Q: The target is a methyltransferase from Heliobacteriaceae.

Target sequence: MIFADWLPDAYRVLKPGGALYCYTRWDVYPQWHQRIAQLFTVKNCIIWSKNGGGMGDLRGQYSPSHEFLIFTTKGRHILNGKRISDVWPVARDAAAHHVHPTQKPVKLAETIIAKSSNPGDTVLIPFCGSGSDCVAAKKLGRRFIAFDVEQRYIDAAIKRVELVA

Starting binder sequence: MSEAFEEAQRLLKEFLEELERARTDPEAAERILSKFRIVKINAKGEVRSSREPKLLEEILEDPDFDELKNLFIGLDDEAVEPLLR

A model of the two together, with the target as the first chain:
């Protein structure tokens, strides 16, 4: 088996009460759900509702207008602050095209980190791209470890994080 | 699944295995810092990065790679302290 065979390792490196958020699409979600539920508690399929449709099959598909975040936990996880909906209307970040082709809006990571992390927590950000999630962690005063496979993305992430007060 | 996706899974698994080893093996943190292209922020708020990873990873720019962009909230402190100093 190959899909997500790192999930047991993820479970071990998270502290009790930690969480894992997985970005995915509707057509890959079943594989994620099946694998994650073997180890973690799946709490929500959060809908990232974009402000406009993507391309897709222009004649045979409705315009794709959302992605998913699978919110999963290791044991009991308490969310911070006011309870919010699991449908998150967050516009695509058009400026992200210039740094990383698939960069997610900073707002998504800000919400995740604010709701799920506490001061002193460390956030792991695999394949961080141009660093949107790193910026969010820095803004909220969290520690983080991030990596990617491309040095130019790491260079961009460093620059962006250093600009955060 | 593409070869890029499979390589990304292998890299993530390797990273997590070394991170777990860092609880007890002081060389694990060094292996992570020497192998992966890392940016981190330590407890003092200082940005740090690793240099010159040994793996050549430019093939992983495929948009399907996004399916492995995840956030881990609340890493075990014993595993991370060697990396964060």
């Amino acid at each position: 088996m190959i899909f997500a065979d790192w999930l047991p390792d993820a479970y071990r490196v998270l502290k009790p009460g930690g969480a894992l958020y997985c970005y995915t699409r509707w057509d890959v979600y079943p594989q994620w759900h099946q694998r994650i539920a073997q180890l973690f508690t799946v709490k929500n399929c959060i809908i990232w509702s974009k402000n406009g449709g993507g391309m897709g099959d222009l004649r045979g598909q409705y315009s794709p207008s959302h992605e998913f975040l699978i919110f999963t936990t290791k044991g009991r996880h308490i969310l911070n602050g006011k309870r919010i909906s699991d449908v998150w209307p967050v516009a695509r970040d058009a400026a992200a095209h210039h740094v990383h082709p698939t960069q997610k809006p900073v707002k998504l990571a800000e919400t995740i980190i604010a709701k799920s992390s506490n001061p002193g927590d460390t956030v792991l950000i695999p394949f961080c791209g141009s660093g949107s999630d790193c910026v969010a962690a820095k803004k909220l005063g969290r520690r983080f470890i991030a990596f990617d496979v491309e040095q130019r993305y790491i260079d961009a992430a460093i620059k962006r994080v250093e600009l955060v007060a | 699944m593409s070869e890029a996706f499979e390589e990304a899974q292998r890299l993530l698994k390797e990273f997590l295995e070394e991170l777990e080893r860092a609880r007890t093996d002081p060389e694990a943190a060094e292996r992570i810092l020497s192998k992966f292209r890392i940016v981190k922020i330590n407890a003092k708020g200082e940005v740090r990065s690793s240099r010159e990873p040994k793996l050549l990873e430019e093939i992983l720019e495929d948009p399907d790679f996004d399916e492995l962009k995840n956030l881990f909230i609340g890493l075990d402190d014993e595993a991370v302290e060697p990396l964060l100093r």

A: All structures and outcomes here are computed predictions, and none has been checked by experiment.

Q: What does Phe15His, in the binder's first helix, do to the starting design?

A: It brings a large predicted loss. Phe15 lies against the target's Leu124 and Phe147, whereas histidine keeps only Phe147. A smaller, more polar ring probably suits this hydrophobic patch poorly. The starting design remains the reference, the best so far.

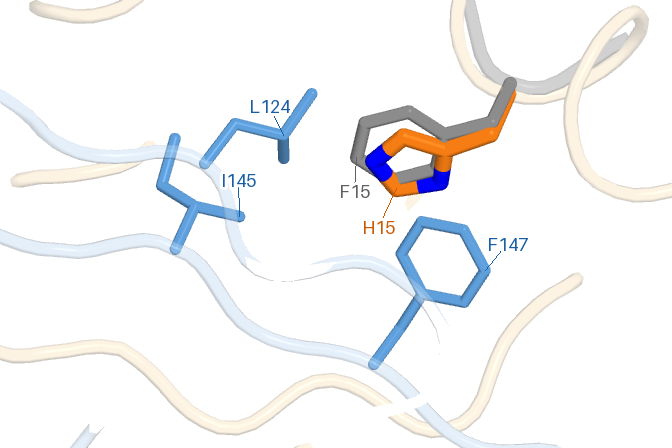
Phe15His beside target Leu124, Ile145 and Phe147, with the old side chain gray, the new one orange and target residues blue. Only one of the repeated predictions is pictured each time, with dashes for its possible hydrogen bonds; the text goes by what most predictions agree on, which may be fewer bonds.

Q: How about Glu17Thr/Phe36Ile/Leu71Ile?

A: The prediction is a tie, so none is kept. Thr17 removes a negative charge near the target's Asp9, and Ile36, in a loop, still meets target Phe147. In the binder's third strand, Ile71 keeps its backbone hydrogen bond to target Tyr21 and trades target Ile125 for Tyr23, staying in largely hydrophobic surroundings.

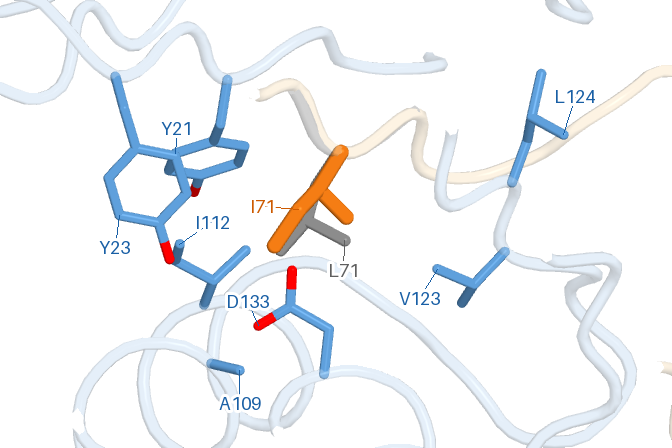
Leu71Ile among target Tyr21, Tyr23, Ala109, Ile112 and Asp133.

Q: And Glu20Asp/Ile38Gln/Ile41Phe?

A: This too is predicted to be about level, and the reference stands. Asp20 forms a salt bridge with the target's Arg12, and Gln38 reaches target Phe147, both firmer contacts than before. In the first strand, Phe41 swaps target Arg143 for Arg142 while keeping Lys138 and Phe144. Together the new contacts offer no net advantage.

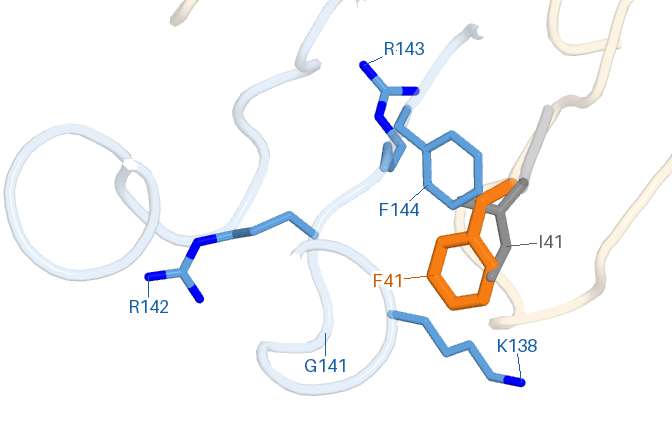
Ile41Phe near target Lys138, Arg142, Arg143 and Phe144.

Q: What happens with Phe15Pro?

A: The predicted loss is large, and the binder can no longer be placed on the target with confidence. Proline removes the ring that covers target Leu124 and Phe147. It also lacks the backbone hydrogen a helix needs, so it may distort the first helix.

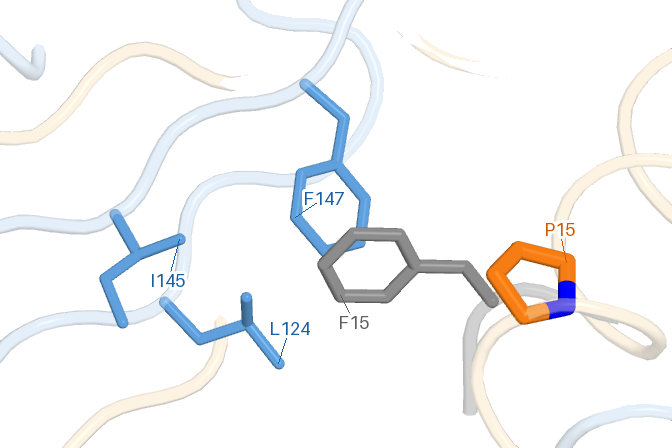
Phe15Pro with target Leu124, Ile145 and Phe147.

Q: What about Phe5Met, earlier in that helix?

A: It is predicted to be neutral and is not carried forward. Phe5 rests on the target's Phe3, while methionine finds no lasting partner. This aromatic contact therefore seems dispensable.

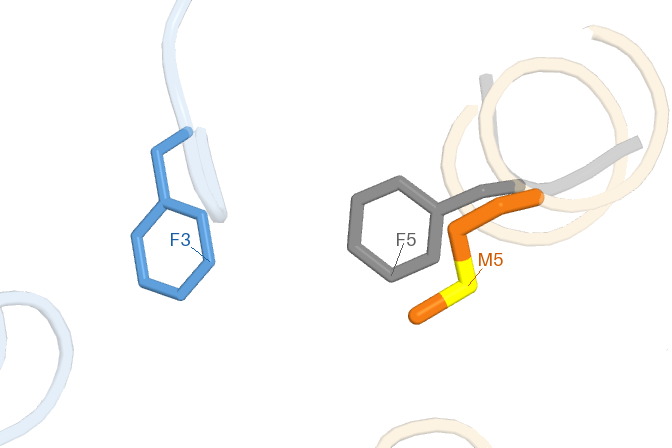
Phe5Met next to target Phe3.

Q: How does Ile41Ala/Ile73Val/Leu75Ala fare?

A: It gives a predicted gain and becomes the reference. Ala41 stays on the target's Phe144 but leaves Lys138 and Arg143. Val73, in the third strand, gives up packing against target Ala19, Ile112 and Val123, and Ala75, in the following loop, against Val13, Thr122 and Leu124. All three retain their backbone hydrogen bonds. Thinner packing does not explain a gain, and no single change can take the credit.

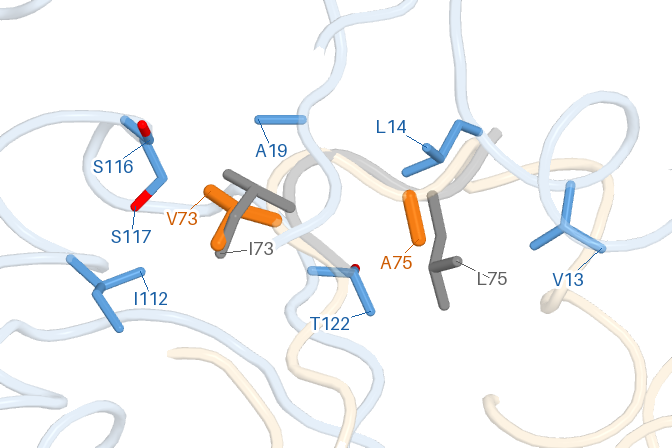
Ile73Val and Leu75Ala amid target Val13, Ala19, Ile112, Ser116 and Thr122.

Q: What does Leu71Phe do to that reference?

A: It comes out as a predicted draw and is dropped. Leucine contacts the target's Ile112, Val123, Ile125 and Asp133. With phenylalanine the pose shifts: the ring meets target Ala10, Leu14, Leu20 and Leu124, and the backbone pairs with Ala19 instead of Tyr21. One hydrophobic setting may simply substitute for another.

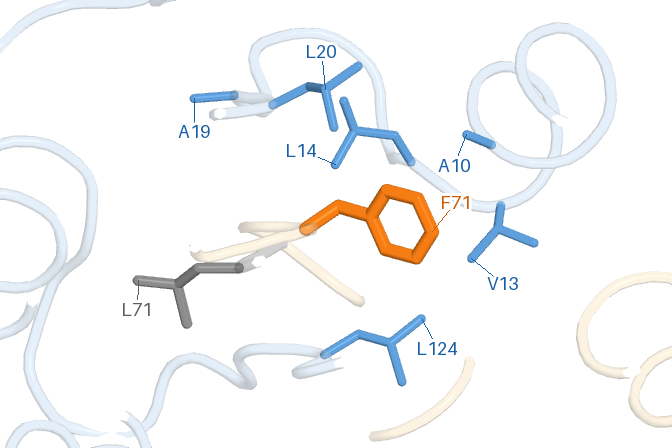
Leu71Phe with target Ala10, Leu14, Ala19, Leu20 and Leu124, the old binder laid onto the new pose.

Q: What comes of Asp66Ser/Leu71Ile/Val73Ile/Ala75Leu?

A: A predicted gain, and all four enter the reference. The pose shifts, and Ser66, in a loop, adds a hydrogen bond to the target's Thr102, which aspartate only touches in the preceding reference. Ile71 sits against target Ala109 and Ile112. The other two changes restore starting residues: Ile73 recovers target Ala19, Ile112 and Val123, and Leu75 recovers Thr122 and Leu124. Refilling these sites plausibly helps, though the effects cannot be separated. Of the earlier trio, only Ala41 survives.

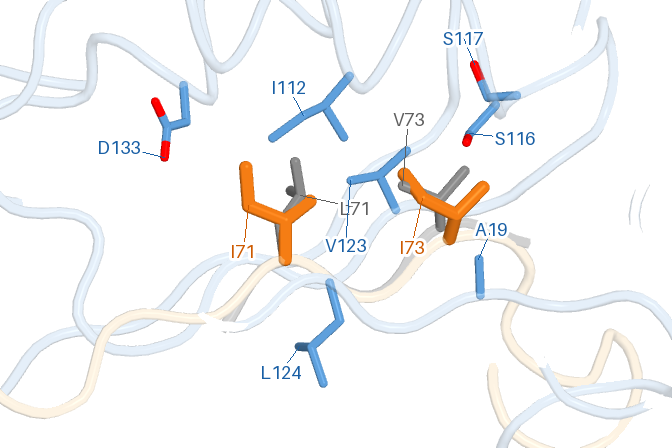
Val73Ile and Leu71Ile near target Ala19, Ile112, Ser116, Val123 and Asp133.

Q: And Asn70Ser, also in the third strand?

A: The result is a predicted gain, so Ser70 joins the reference. Asparagine presses against the target's Trp6, Leu20 and Cys22, while serine only grazes its surroundings. Meanwhile binder Leu12 regains target Phe127 and Phe147, and binder Ile71 reaches target Tyr23. Removing a polar amide from this hydrophobic spot may let the neighbors settle better.

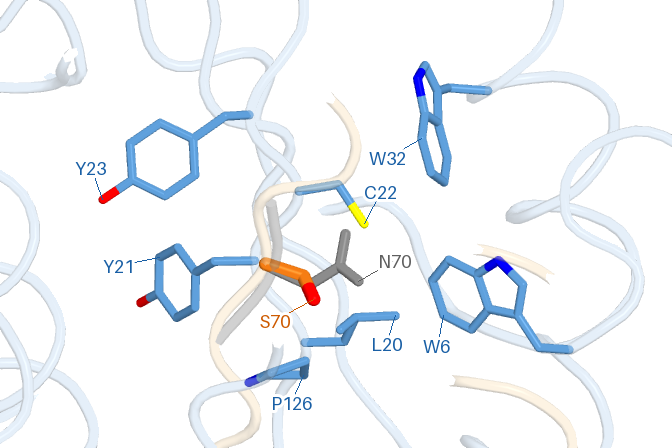
Asn70Ser among target Trp6, Leu20, Tyr21, Cys22 and Pro126.

Q: How does Ile73Thr turn out?

A: It is a predicted loss, so Ile73 stays. Isoleucine nestles among the target's Ala19, Tyr21, Ile112 and Val123. In a shifted pose, threonine instead meets target Tyr23 and hydrogen-bonds to Asp133, while binder Phe15 and Leu16 lose target Leu124 and Trp6, respectively. Since the similarly sized valine keeps the backbone pairing with target Ala19, the hydroxyl is the likelier problem.

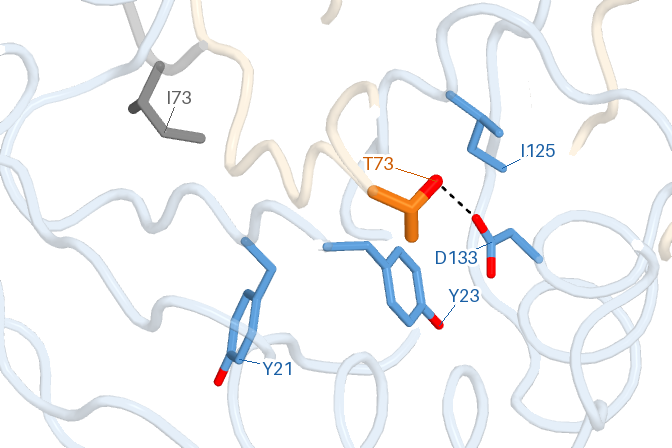
Ile73Thr with target Tyr21, Tyr23, Ile125 and Asp133, the old binder laid onto the new pose.

Q: What is the effect of Ala41Val?

A: A loss is predicted, and alanine is retained. Valine keeps the backbone bond and packing with the target's Phe144 and adds contact with Lys138. The contacts offer no clear cause, but the result fits a preference for a small residue here, as Ala41's survival from the earlier trio also suggests.

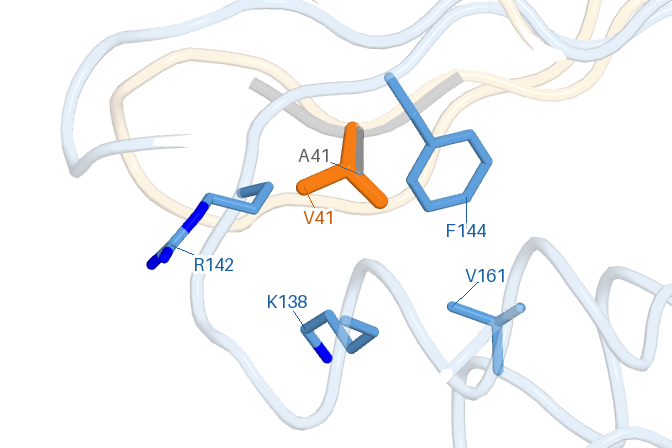
Ala41Val beside target Lys138, Arg142, Phe144 and Val161.

Q: What about Met1Ile/Ile38Gly/Glu81Asp?

A: Together they cause a large predicted loss. At the binder's tip, Ile1 leaves the target's Phe3 and Val28 for its Met1. In the third helix, Asp81 preserves the salt bridge to target Arg143. Position 38 makes little contact either way, but flexible glycine could loosen the first strand, and neighboring binder Val39 does lose packing on target Ala146. The blame cannot be pinned on one change.

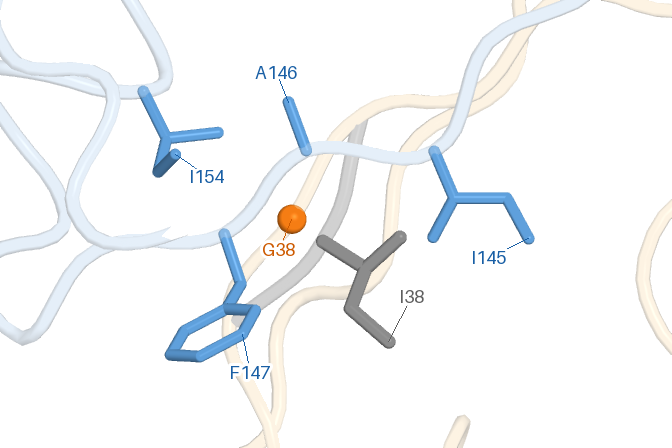
Ile38Gly near target Ile145, Ala146, Phe147 and Ile154.

Q: And Leu84Trp, near the binder's other end?

A: The reference holds, as this is a predicted loss. Tryptophan touches the same target residues as leucine, Arg143 and Ile145, while binder Leu83 loses its contact with Ile145. The bulky ring may displace its neighbor without finding new partners.

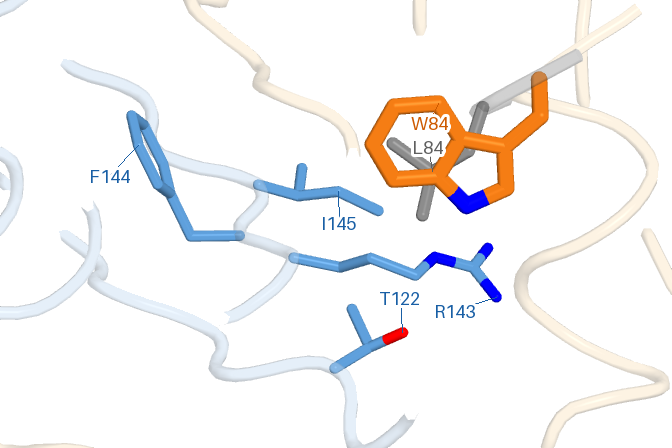
Leu84Trp with target Thr122, Arg143, Phe144 and Ile145.

Q: Where does Ile71Thr/Asp76Asn/Leu83Pro lead?

A: To a predicted loss and a shifted pose, so none is adopted. Thr71 pairs its backbone with the target's Leu124 instead of Tyr21. Asn76, in a loop, loses the backbone bond to target Val13 and meets Tyr23, while Pro83 lets go of target Ile145. A polar group in a hydrophobic site and a proline in a helix are both plausible causes, but neither is isolated.

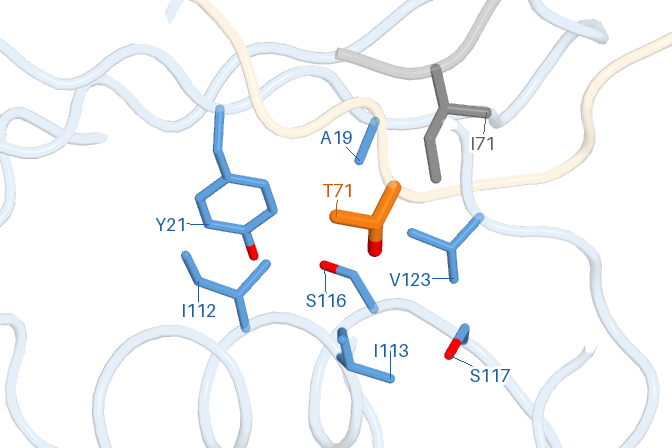
Ile71Thr among target Ala19, Tyr21, Ile112 and Val123, the old binder laid onto the new pose.

Q: What does Leu60Tyr do in the binder's long loop?

A: It registers a predicted loss and is left out. Leucine lies on the target's Arg152 and Tyr153. Tyrosine keeps Tyr153, reaches target His100, Pro101 and Val149, and hydrogen-bonds to Asp148. However, binder Pro63 and Leu68 lose target Tyr153 and Trp32, respectively, so accommodating the ring may cost the loop more than it earns.

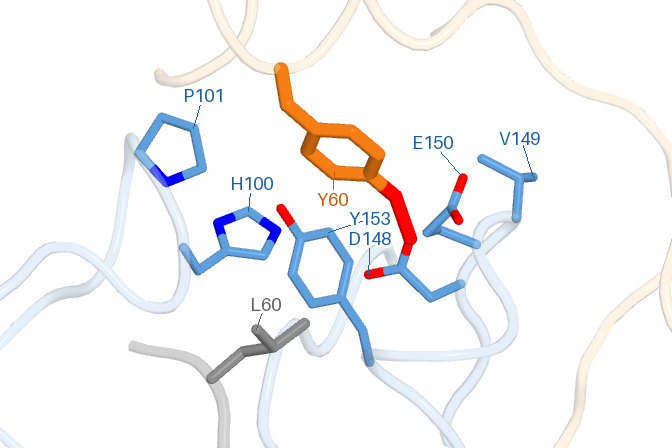
Leu60Tyr with target His100, Pro101, Asp148, Val149 and Tyr153, the old binder laid onto the new pose.

Q: Which design is best overall?

A: The reference established by Asn70Ser, a large predicted gain over the start with a confidently modelled interface. Its net changes are Ile41Ala/Asp66Ser/Asn70Ser/Leu71Ile.

Its sequence: MSEAFEEAQRLLKEFLEELERARTDPEAAERILSKFRIVKANAKGEVRSSREPKLLEEILEDPDFSELKSIFIGLDDEAVEPLLR

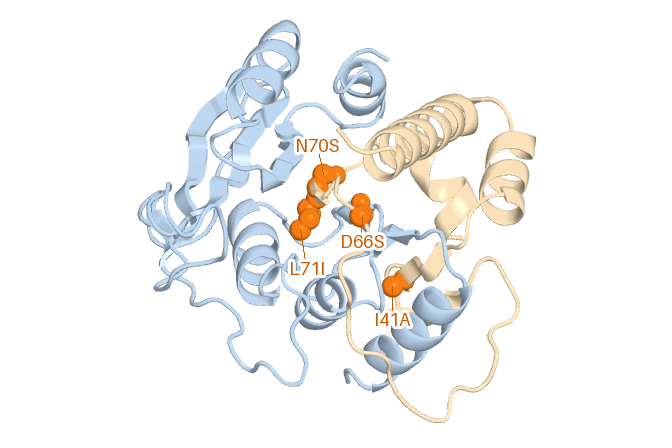
The whole final complex, with the target pale blue, the binder pale orange and side chains that differ from the start as orange spheres.

Q: What does this target want from a binder?

A: The predictions favor backbone pairing supported by hydrophobic side chains. Binder Ile71, Phe72 and Ile73 pair with target Tyr21, Leu124 and Ala19, respectively, and fill the nonpolar sites around them. Binder Val39 and Ala41 pair with target Ala146 and Phe144.

In the first helix, the predictions favor phenylalanine at 15, against target Leu124 and Phe147, with binder Leu12 and Leu16 covering target Trp6. At the other end, binder Leu83 and Leu84 cover target Ile145, while Asp77 and Glu81 complement target Arg143. Small side chains do best at binder positions 41 and 70, and leucine beats the larger aromatics tried at 60 and 84.

The changes to avoid are histidine or proline at 15 and threonine at 73. Glycine at 38, threonine at 71 and proline at 83 are suspect, but appear only in combinations. Extra contact alone does not ensure a predicted gain, especially when neighboring residues lose their own.